# Designing a nanobody against a thioredoxin family protein

The site on this thioredoxin family protein posed a mixed chemical problem. Its nonpolar side chains lay beside charged residues and loops with polar backbone, so a binder had to cover greasy surface without stranding polar groups away from water.

Target sequence: MSKVLVEFINTCPTCDGYSSYLKELQETYKDKIEVKLYYAGKDFDYLAKYGMVDRGTLIINEKNRYDVLSKKLIEQEIKKAIETPNS

Starting nanobody (VHH): QVQLVETGGGLVQPGGSLRLSCTASGFLLKDSTSNWVRQAPGKGLEWLSGIGKDGGRTYYVDSVKGRFTISRDNAKNTLYLQMNSLQPDDTAVYFCARLQYASDDDPRASWYWGQGTQVTVSS

All structures and binding outcomes here were predicted from modeled interfaces, and none was measured. Numbering ran sequentially along each chain, not by an antibody scheme. A script chose the mutations and applied each set to the parent, the best design so far, which changed only where stated. Target residues are marked as such, and all others are the nanobody's.

## Design 1: G52S + Y101R + D106P

G52 lay in CDR2, and Y101 and D106 in CDR3. Their contacts were unknown because the starting nanobody could not be placed reliably.

The combination was computed to be favorable and became the parent. R101 formed a salt bridge with target D16, lay against target C12 and P13, and hydrogen-bonded to that cysteine's backbone. S52 grazed target F44, and P106 had no lasting partner. Arginine's charge and hydrogen-bond donors probably helped to settle the pose.

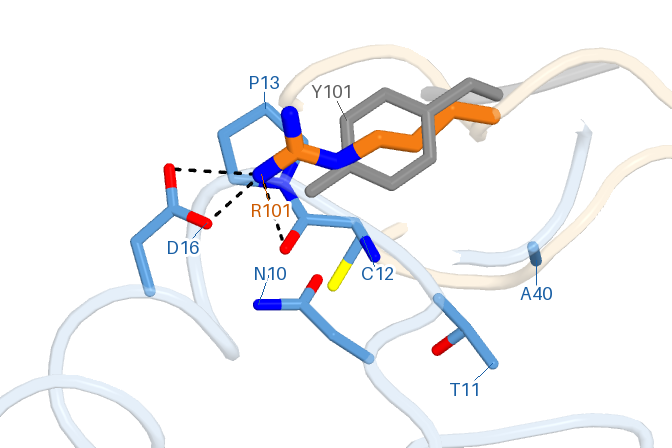
Y101R is shown near target C12, P13 and D16, with the old side chain gray, the new one orange and target residues blue. Here and below, any dashes link polar atoms that lie close in one sampled model; the text goes by what most predictions agree on, which may be fewer bonds.

## Design 2: A102P + S103E + D104T

In CDR3, A102 shared a backbone hydrogen bond with target T11. D104 rested on target P13, which S103 only brushed.

These mutations were predicted to be tolerated, with no gain, and were not kept. P102, which lacks a backbone NH, lost the bond but packed against target C12, perhaps compensating. E103 and T104 skimmed target P13.

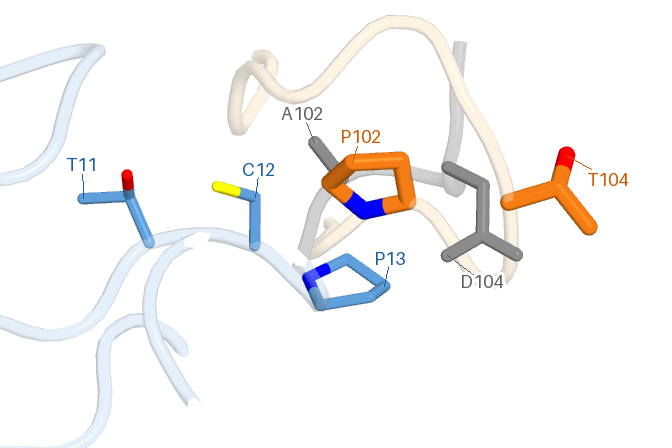
A102P and D104T are shown with target T11, C12 and P13.

## Design 3: T33S + R57T + S103D + P107R

T33 in CDR1 contacted target G41, K42 and F44, while R57 in CDR2 had no stable contact. In CDR3, S103 brushed target P13 and P107 lay on target C12.

Predicted to be advantageous, this design became the parent. S33 retained target F44, R107 reached target C12 and T14, and T57 and D103 remained peripheral. The unmutated R101 left target C12 and P13 and gained hydrogen bonds to target Y39 and the target N10 backbone. That rearrangement may explain the gain, though no single mutation could be credited.

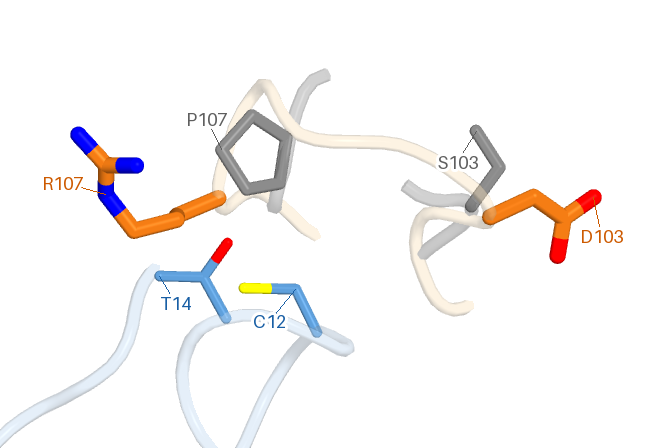
P107R and S103D are shown with target C12 and T14.

## Design 4: R101Y + D103S + R107G

The parent's R101 hydrogen-bonded to the backbone of target N10 and A40 and the side chains of target N10 and Y39. D103 grazed target P13, and R107 covered target C12 and T14.

The changes were computed to be unfavorable. Y101 lay along target T11, C12 and P13 without those bonds, S103 lost contact, and G107 kept only faint touches. Binder R108 and A109 also lost their bonds to target D54. A tyrosine ring probably could not replace arginine's branched array of donors.

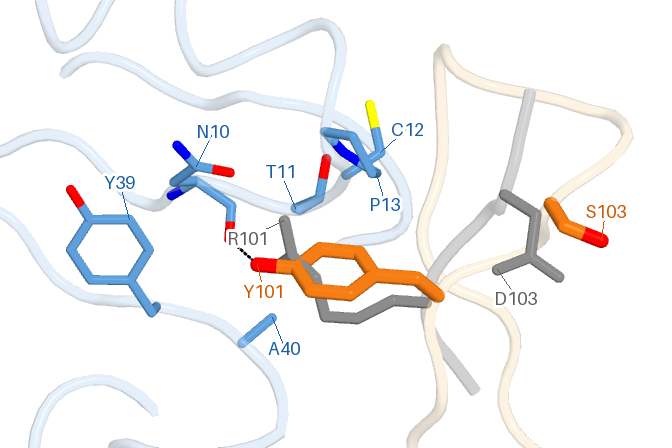
R101Y and D103S are shown with target N10, T11, P13 and Y39.

## Design 5: R101L + R108H + W111Y

R101 held its hydrogen-bond network, and R108 paired with target D54 close to the like-charged target R55. W111, also in CDR3, covered target L47 and M52 and bonded to the target V53 backbone.

This set was predicted to be damaging. Only packing remained at these positions: L101 on target T11, H108 on target R55 and Y111 on target M52. Both the lost polar bonds and the smaller ring at 111 may have contributed.

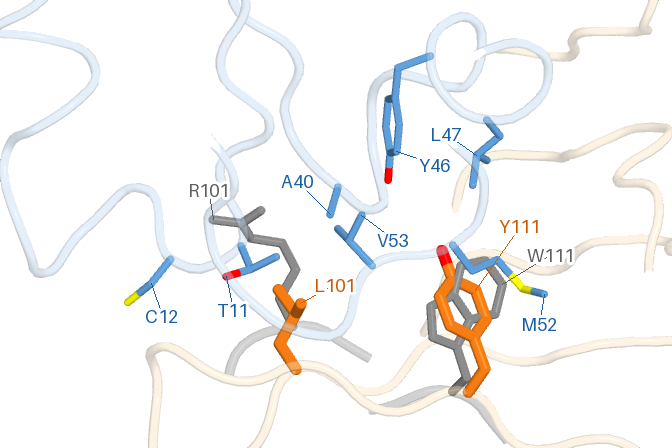
R101L and W111Y are shown with target T11, L47, M52 and V53.

## Design 6: Y59L + R101I + R107K

Y59 in CDR2 rested on target F44, R101 bonded to target N10, Y39 and A40, and R107 contacted target C12 and T14.

The computed result was strongly unfavorable. The nanobody shifted, with L59 still on target F44, I101 on target G41, and K107 against target Y39 and backbone-bonded to target G41. The bonds to target D54 disappeared. Isoleucine's nonpolar side chain could not maintain the arginine network, which may have released the pose.

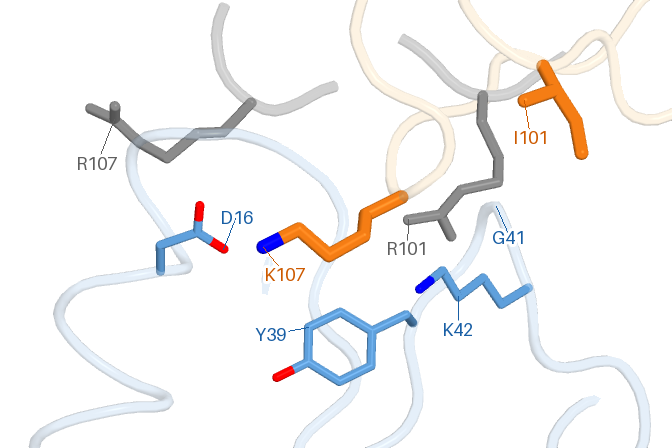
R107K and R101I are shown near target Y39 and G41, with the old binder laid onto the new pose.

## Design 7: I51Y + R101L + D105G + A109G

I51 in CDR2 grazed target F44, and D105 in CDR3 grazed target T14. R101 held its network, while A109 shared a backbone hydrogen bond with target D54.

Together the mutations were predicted to be damaging. Y51, L101 and G105 made only glancing contacts. G109 bonded to the target T11 backbone instead, and binder R108 lost its salt bridge. Removing R101 was a likely cost, and the glycines may also have loosened the loop.

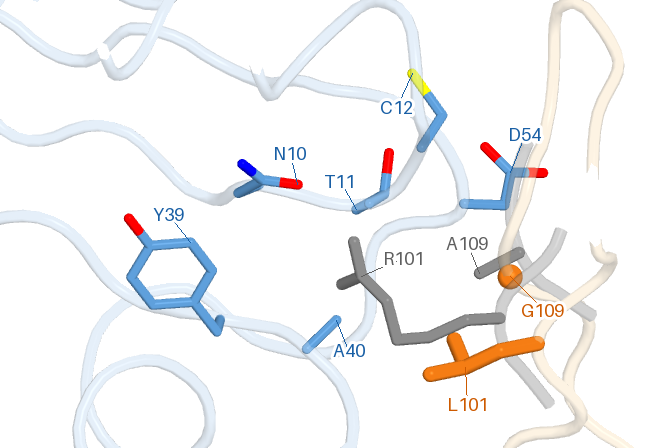
R101L and A109G are shown with target N10, T11, A40 and D54.

## Design 8: S52K + Y59F

Both CDR2 residues met target F44, S52 lightly and Y59 more fully.

The pair was computed to be unfavorable. K52 and F59 both packed against target F44, but binder R101 lost its hydrogen bonds to target Y39 and the target N10 backbone. Extra contact in CDR2 apparently came at the expense of CDR3's polar fit.

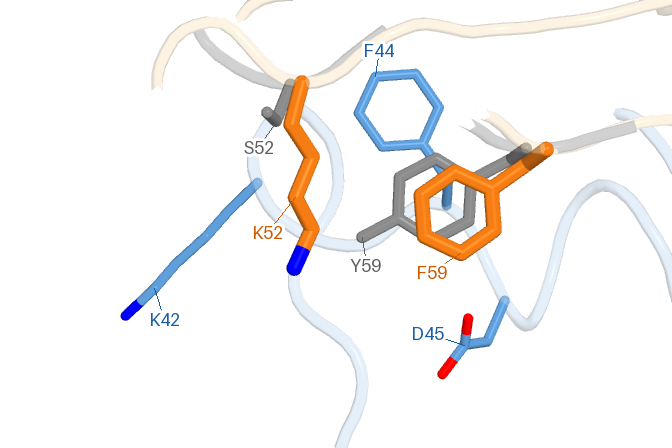
Y59F and S52K are shown with target K42, F44 and D45.

## Design 9: L99F + A102Y + W111Y

In CDR3, L99 sat on target A40 and G41, and A102 skimmed target T11, C12 and P13. W111 engaged target L47, M52 and V53.

These aromatic replacements were predicted to be damaging. F99 kept the same partners and Y102 met target P13. Y111 retained target M52 and the bond to target V53 but lost target L47. Binder R101 swung toward target D16, giving up target Y39 and the target N10 backbone, possibly because added bulk displaced it.

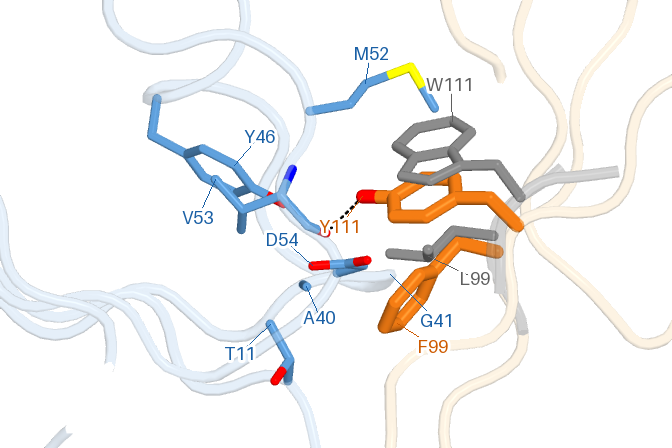
W111Y and L99F are shown with target A40, G41, M52 and V53.

## Design 10: S52Y + K53Q + R108Y + A109R

In CDR2, S52 brushed target F44 and K53 brushed target G41. R108 and A109 held target D54 through a salt bridge and a backbone bond, respectively.

The design was computed to be unfavorable. In a shifted pose, Y52 lay on target F44, Q53 was free, Y108 met target C12 and R109 grazed target T11. Losing the hold on target D54, along with R101's bonds to target N10, probably outweighed the new packing.

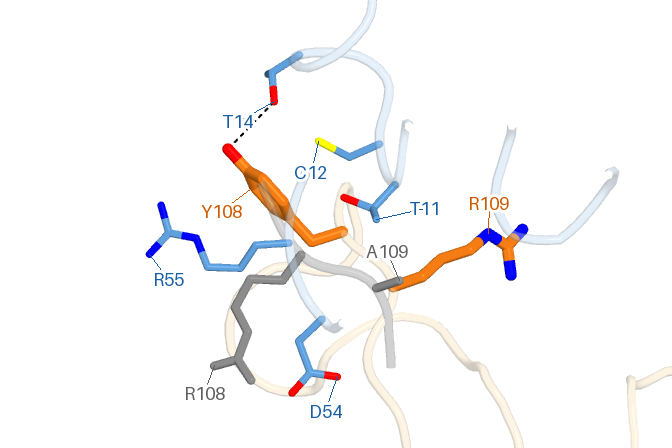
R108Y and A109R are shown with target T11, C12, D54 and R55.

## Design 11: S33R + S52E

S33 packed against target F44, which S52 touched only lightly.

Introducing these charges was predicted to be damaging. R33 kept target F44 and bonded to the target K42 backbone, while E52 found no partner. Binder R101 lost its bonds to target N10 and R108 its salt bridge, suggesting that accommodating the longer side chains disturbed CDR3.

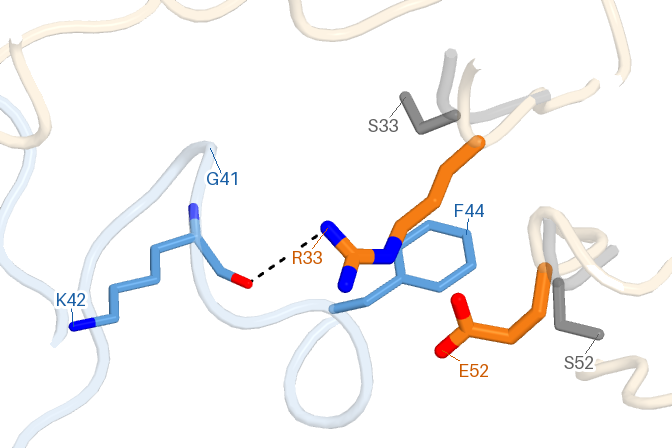
S33R and S52E are shown near target G41, K42 and F44, with the old binder laid onto the new pose.

## Design 12: S52D + D103S + R108K

S52 and D103 made slight contact with target F44 and P13, respectively. R108 formed its salt bridge with target D54, near target R55.

The set was predicted to be tolerated, and the parent stayed. D52 still grazed target F44 and S103 lost contact. K108 lay against the like-charged target R55 without the salt bridge, suggesting that this bridge alone was dispensable.

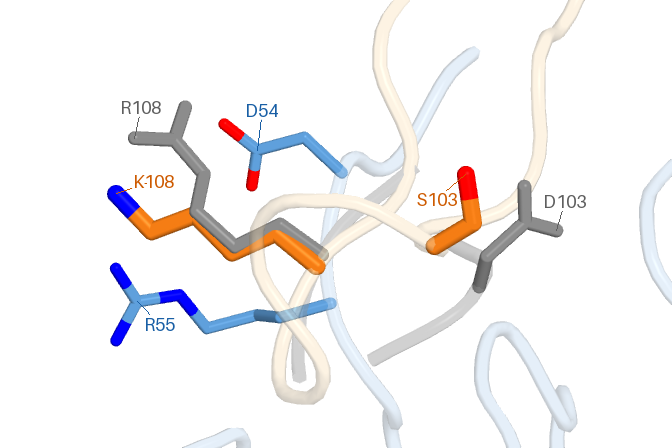
R108K and D103S are shown with target D54 and R55.

## Design 13: R101G + R107S

R101 bonded to target N10, Y39 and A40, while R107 lay across target C12 and T14.

Removing both arginines was computed to be highly unfavorable. G101 had no lasting contact, and S107 merely skimmed the nearby target loops. With no other contact changes evident, the missing side chains were the likely cause, although their shares could not be separated.

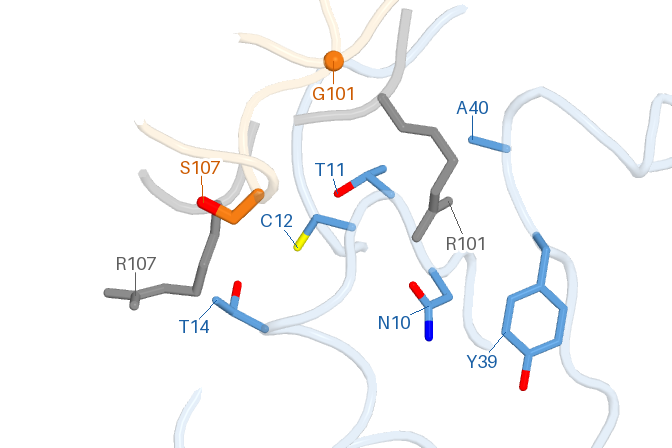
R107S and R101G are shown with target N10, C12, T14 and Y39.

## Design 14: G50Y + R101T + A102V

G50 in CDR2 grazed target F44, R101 held its network, and A102 lightly met target T11, C12 and P13.

The predicted effect was damaging. Y50 packed against target F44, but the pose moved, T101 only brushed target A40 and G41, and V102 lost contact. The bonds to target D54 also went. Threonine, though polar, was probably too short to stand in for arginine.

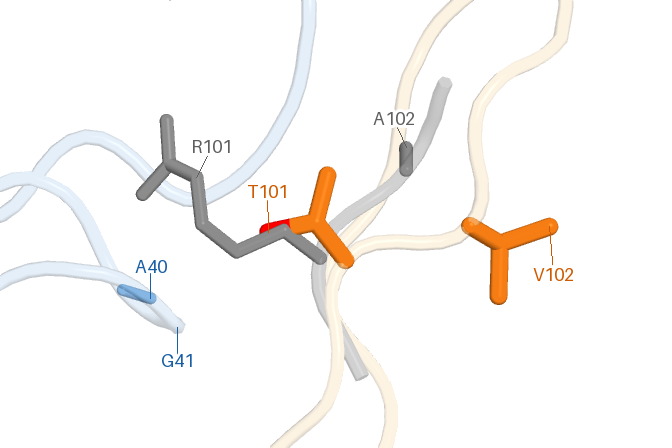
R101T and A102V are shown near target A40 and G41, with the old binder laid onto the new pose.

## Design 15: N35I + S110R

N35 in CDR1 lay just within reach of target F44 and L47. S110 in CDR3 had no stable contact.

This pair was predicted to be strongly advantageous and was carried forward. I35 packed against target F44, while R110 remained without a partner. Elsewhere, S52 gained packing with target K42, Y59 with target D45 and R108 with target D54. Replacing a polar amide with hydrocarbon beside a phenyl ring was the likeliest benefit, but an indirect role for R110 remained possible.

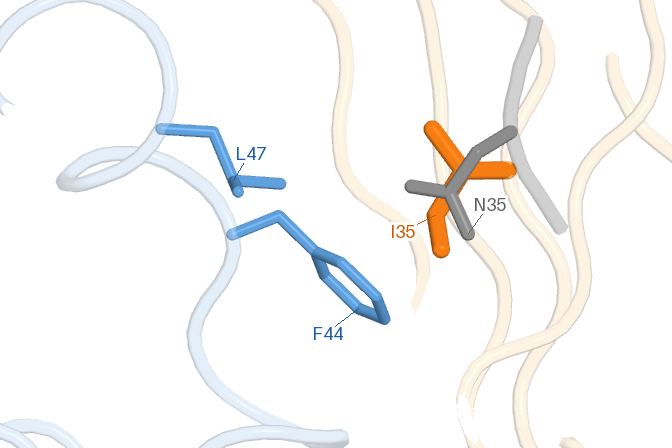
N35I is shown with target F44 and L47.

## Design 16: I51W + Y59R + A102L + D103M

In the new parent, I51 grazed target F44 and Y59 covered target F44 and D45. A102 was backbone-bonded to target T11, and D103 brushed target P13.

The combination was computed to be very unfavorable. W51 added little and M103 packed against target P13, but R59 lost target D45 and L102 lost the backbone bond. Binder W47 also left target M52. The cost probably came from several scattered losses.

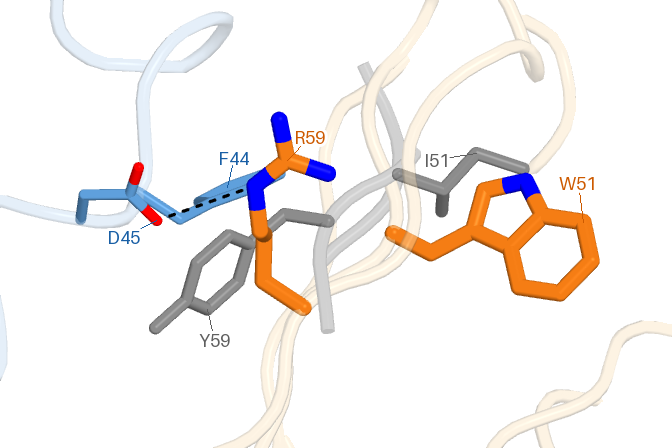
Y59R and I51W are shown with target F44 and D45.

## Design 17: I35N + R101Y + A102Y + R110S

I35 rested on target F44, R101 held its network, A102 bonded to target T11, and R110 had no steady partner.

These changes were predicted to be severely damaging. N35 only grazed target F44, Y101 kept just its packing with target T11, and Y102 and S110 were unengaged. Undoing the previous gain while removing R101 probably weakened both the nonpolar and polar parts of the modeled interface.

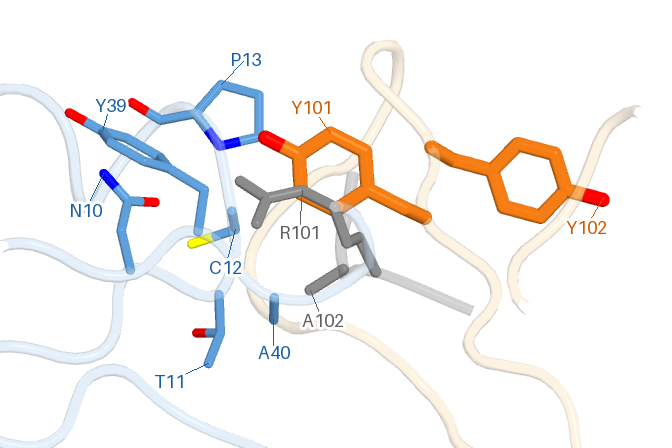
R101Y and A102Y are shown with target N10, T11, Y39 and A40.

## Design 18: S33N + D103M + A109N

S33 sat against target G41 and F44, and D103 brushed target P13. A109 packed against target D54 and bonded to its backbone.

The outcome was computed to be strongly unfavorable. The nanobody could no longer be placed reliably, so no contacts explained the result. Crowding at the closely fitted positions 33 and 109 was one possibility.

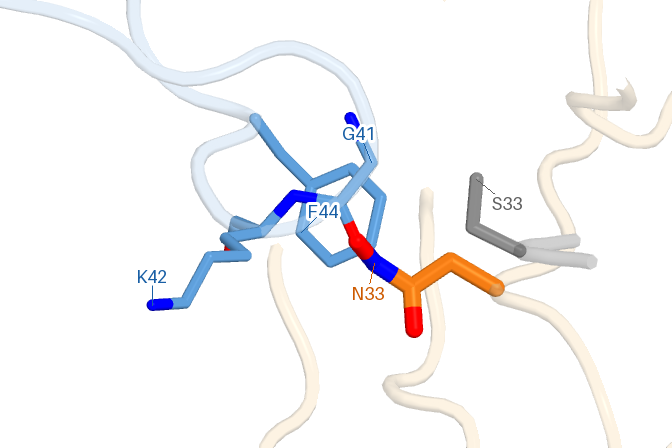
S33N is shown with target G41, K42 and F44.

## Design 19: D54E + R101F

The binder's own D54, in CDR2, had no lasting contact. R101 bonded to target N10, Y39 and A40.

The pair was predicted to be highly damaging. E54 gained a salt bridge with target K42, and F101 lay against target T11, P13 and A40 without hydrogen bonds. Binder A102 also lost its backbone bond. A new ion pair and ring packing apparently could not repay the loss of the arginine network.

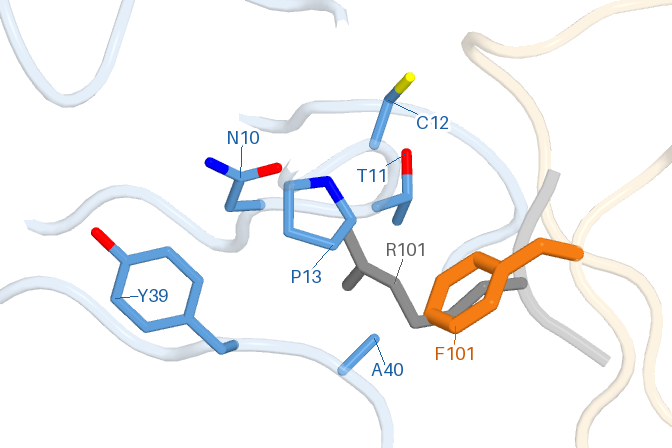
R101F is shown with target N10, T11, P13, Y39 and A40.

## The resulting nanobody

Design 15 was the best overall, with a confidently modeled interface computed to be far more favorable than the start. It carried T33S + N35I + G52S + R57T + Y101R + S103D + D106P + P107R + S110R.

Final sequence: QVQLVETGGGLVQPGGSLRLSCTASGFLLKDSSSIWVRQAPGKGLEWLSGISKDGGTTYYVDSVKGRFTISRDNAKNTLYLQMNSLQPDDTAVYFCARLQRADDDPRRARWYWGQGTQVTVSS

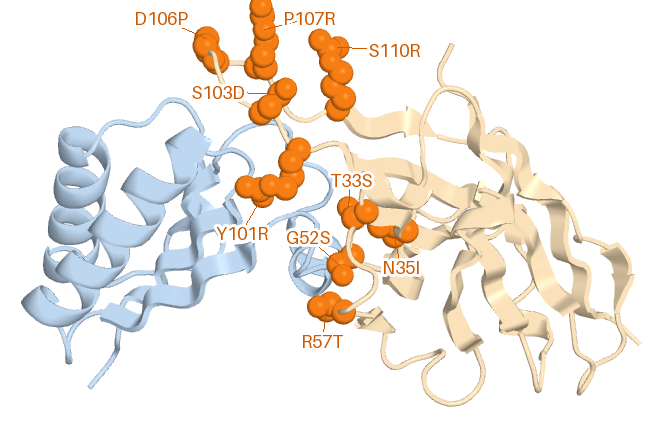
The whole final complex is shown with the target pale blue, the binder pale orange and side chains that differ from the start as orange spheres.

## What the predictions favored

The clearest preference was for arginine at binder position 101, long enough and rich enough in donors to bond to target N10, Y39 and A40. Every design that replaced it fared worse, although each carried other mutations too. Several that merely disturbed its bonds also fell behind.

Around target F44, the predictions favored a small residue at 33, nonpolar isoleucine at 35 and tyrosine at 59. Target L47 and M52 suited the broad rings of W111 and framework W47, with framework W113 also covering the methionine. L99 rested on target A40, while A102 and A109 made backbone bonds to target T11 and D54, respectively. The bond from 102 and the R108 salt bridge could each be lost in a tolerated design, and peripheral position 103 accepted several polar residues.

The predictions argued against aromatic, aliphatic or short residues at 101. More tentatively, because mutations came in groups, they disfavored enlarging 33 or 52 substantially, replacing Y59 or A109, and shrinking W111. New contacts elsewhere were generally a poor trade when they pulled R101 out of its hydrogen bonds.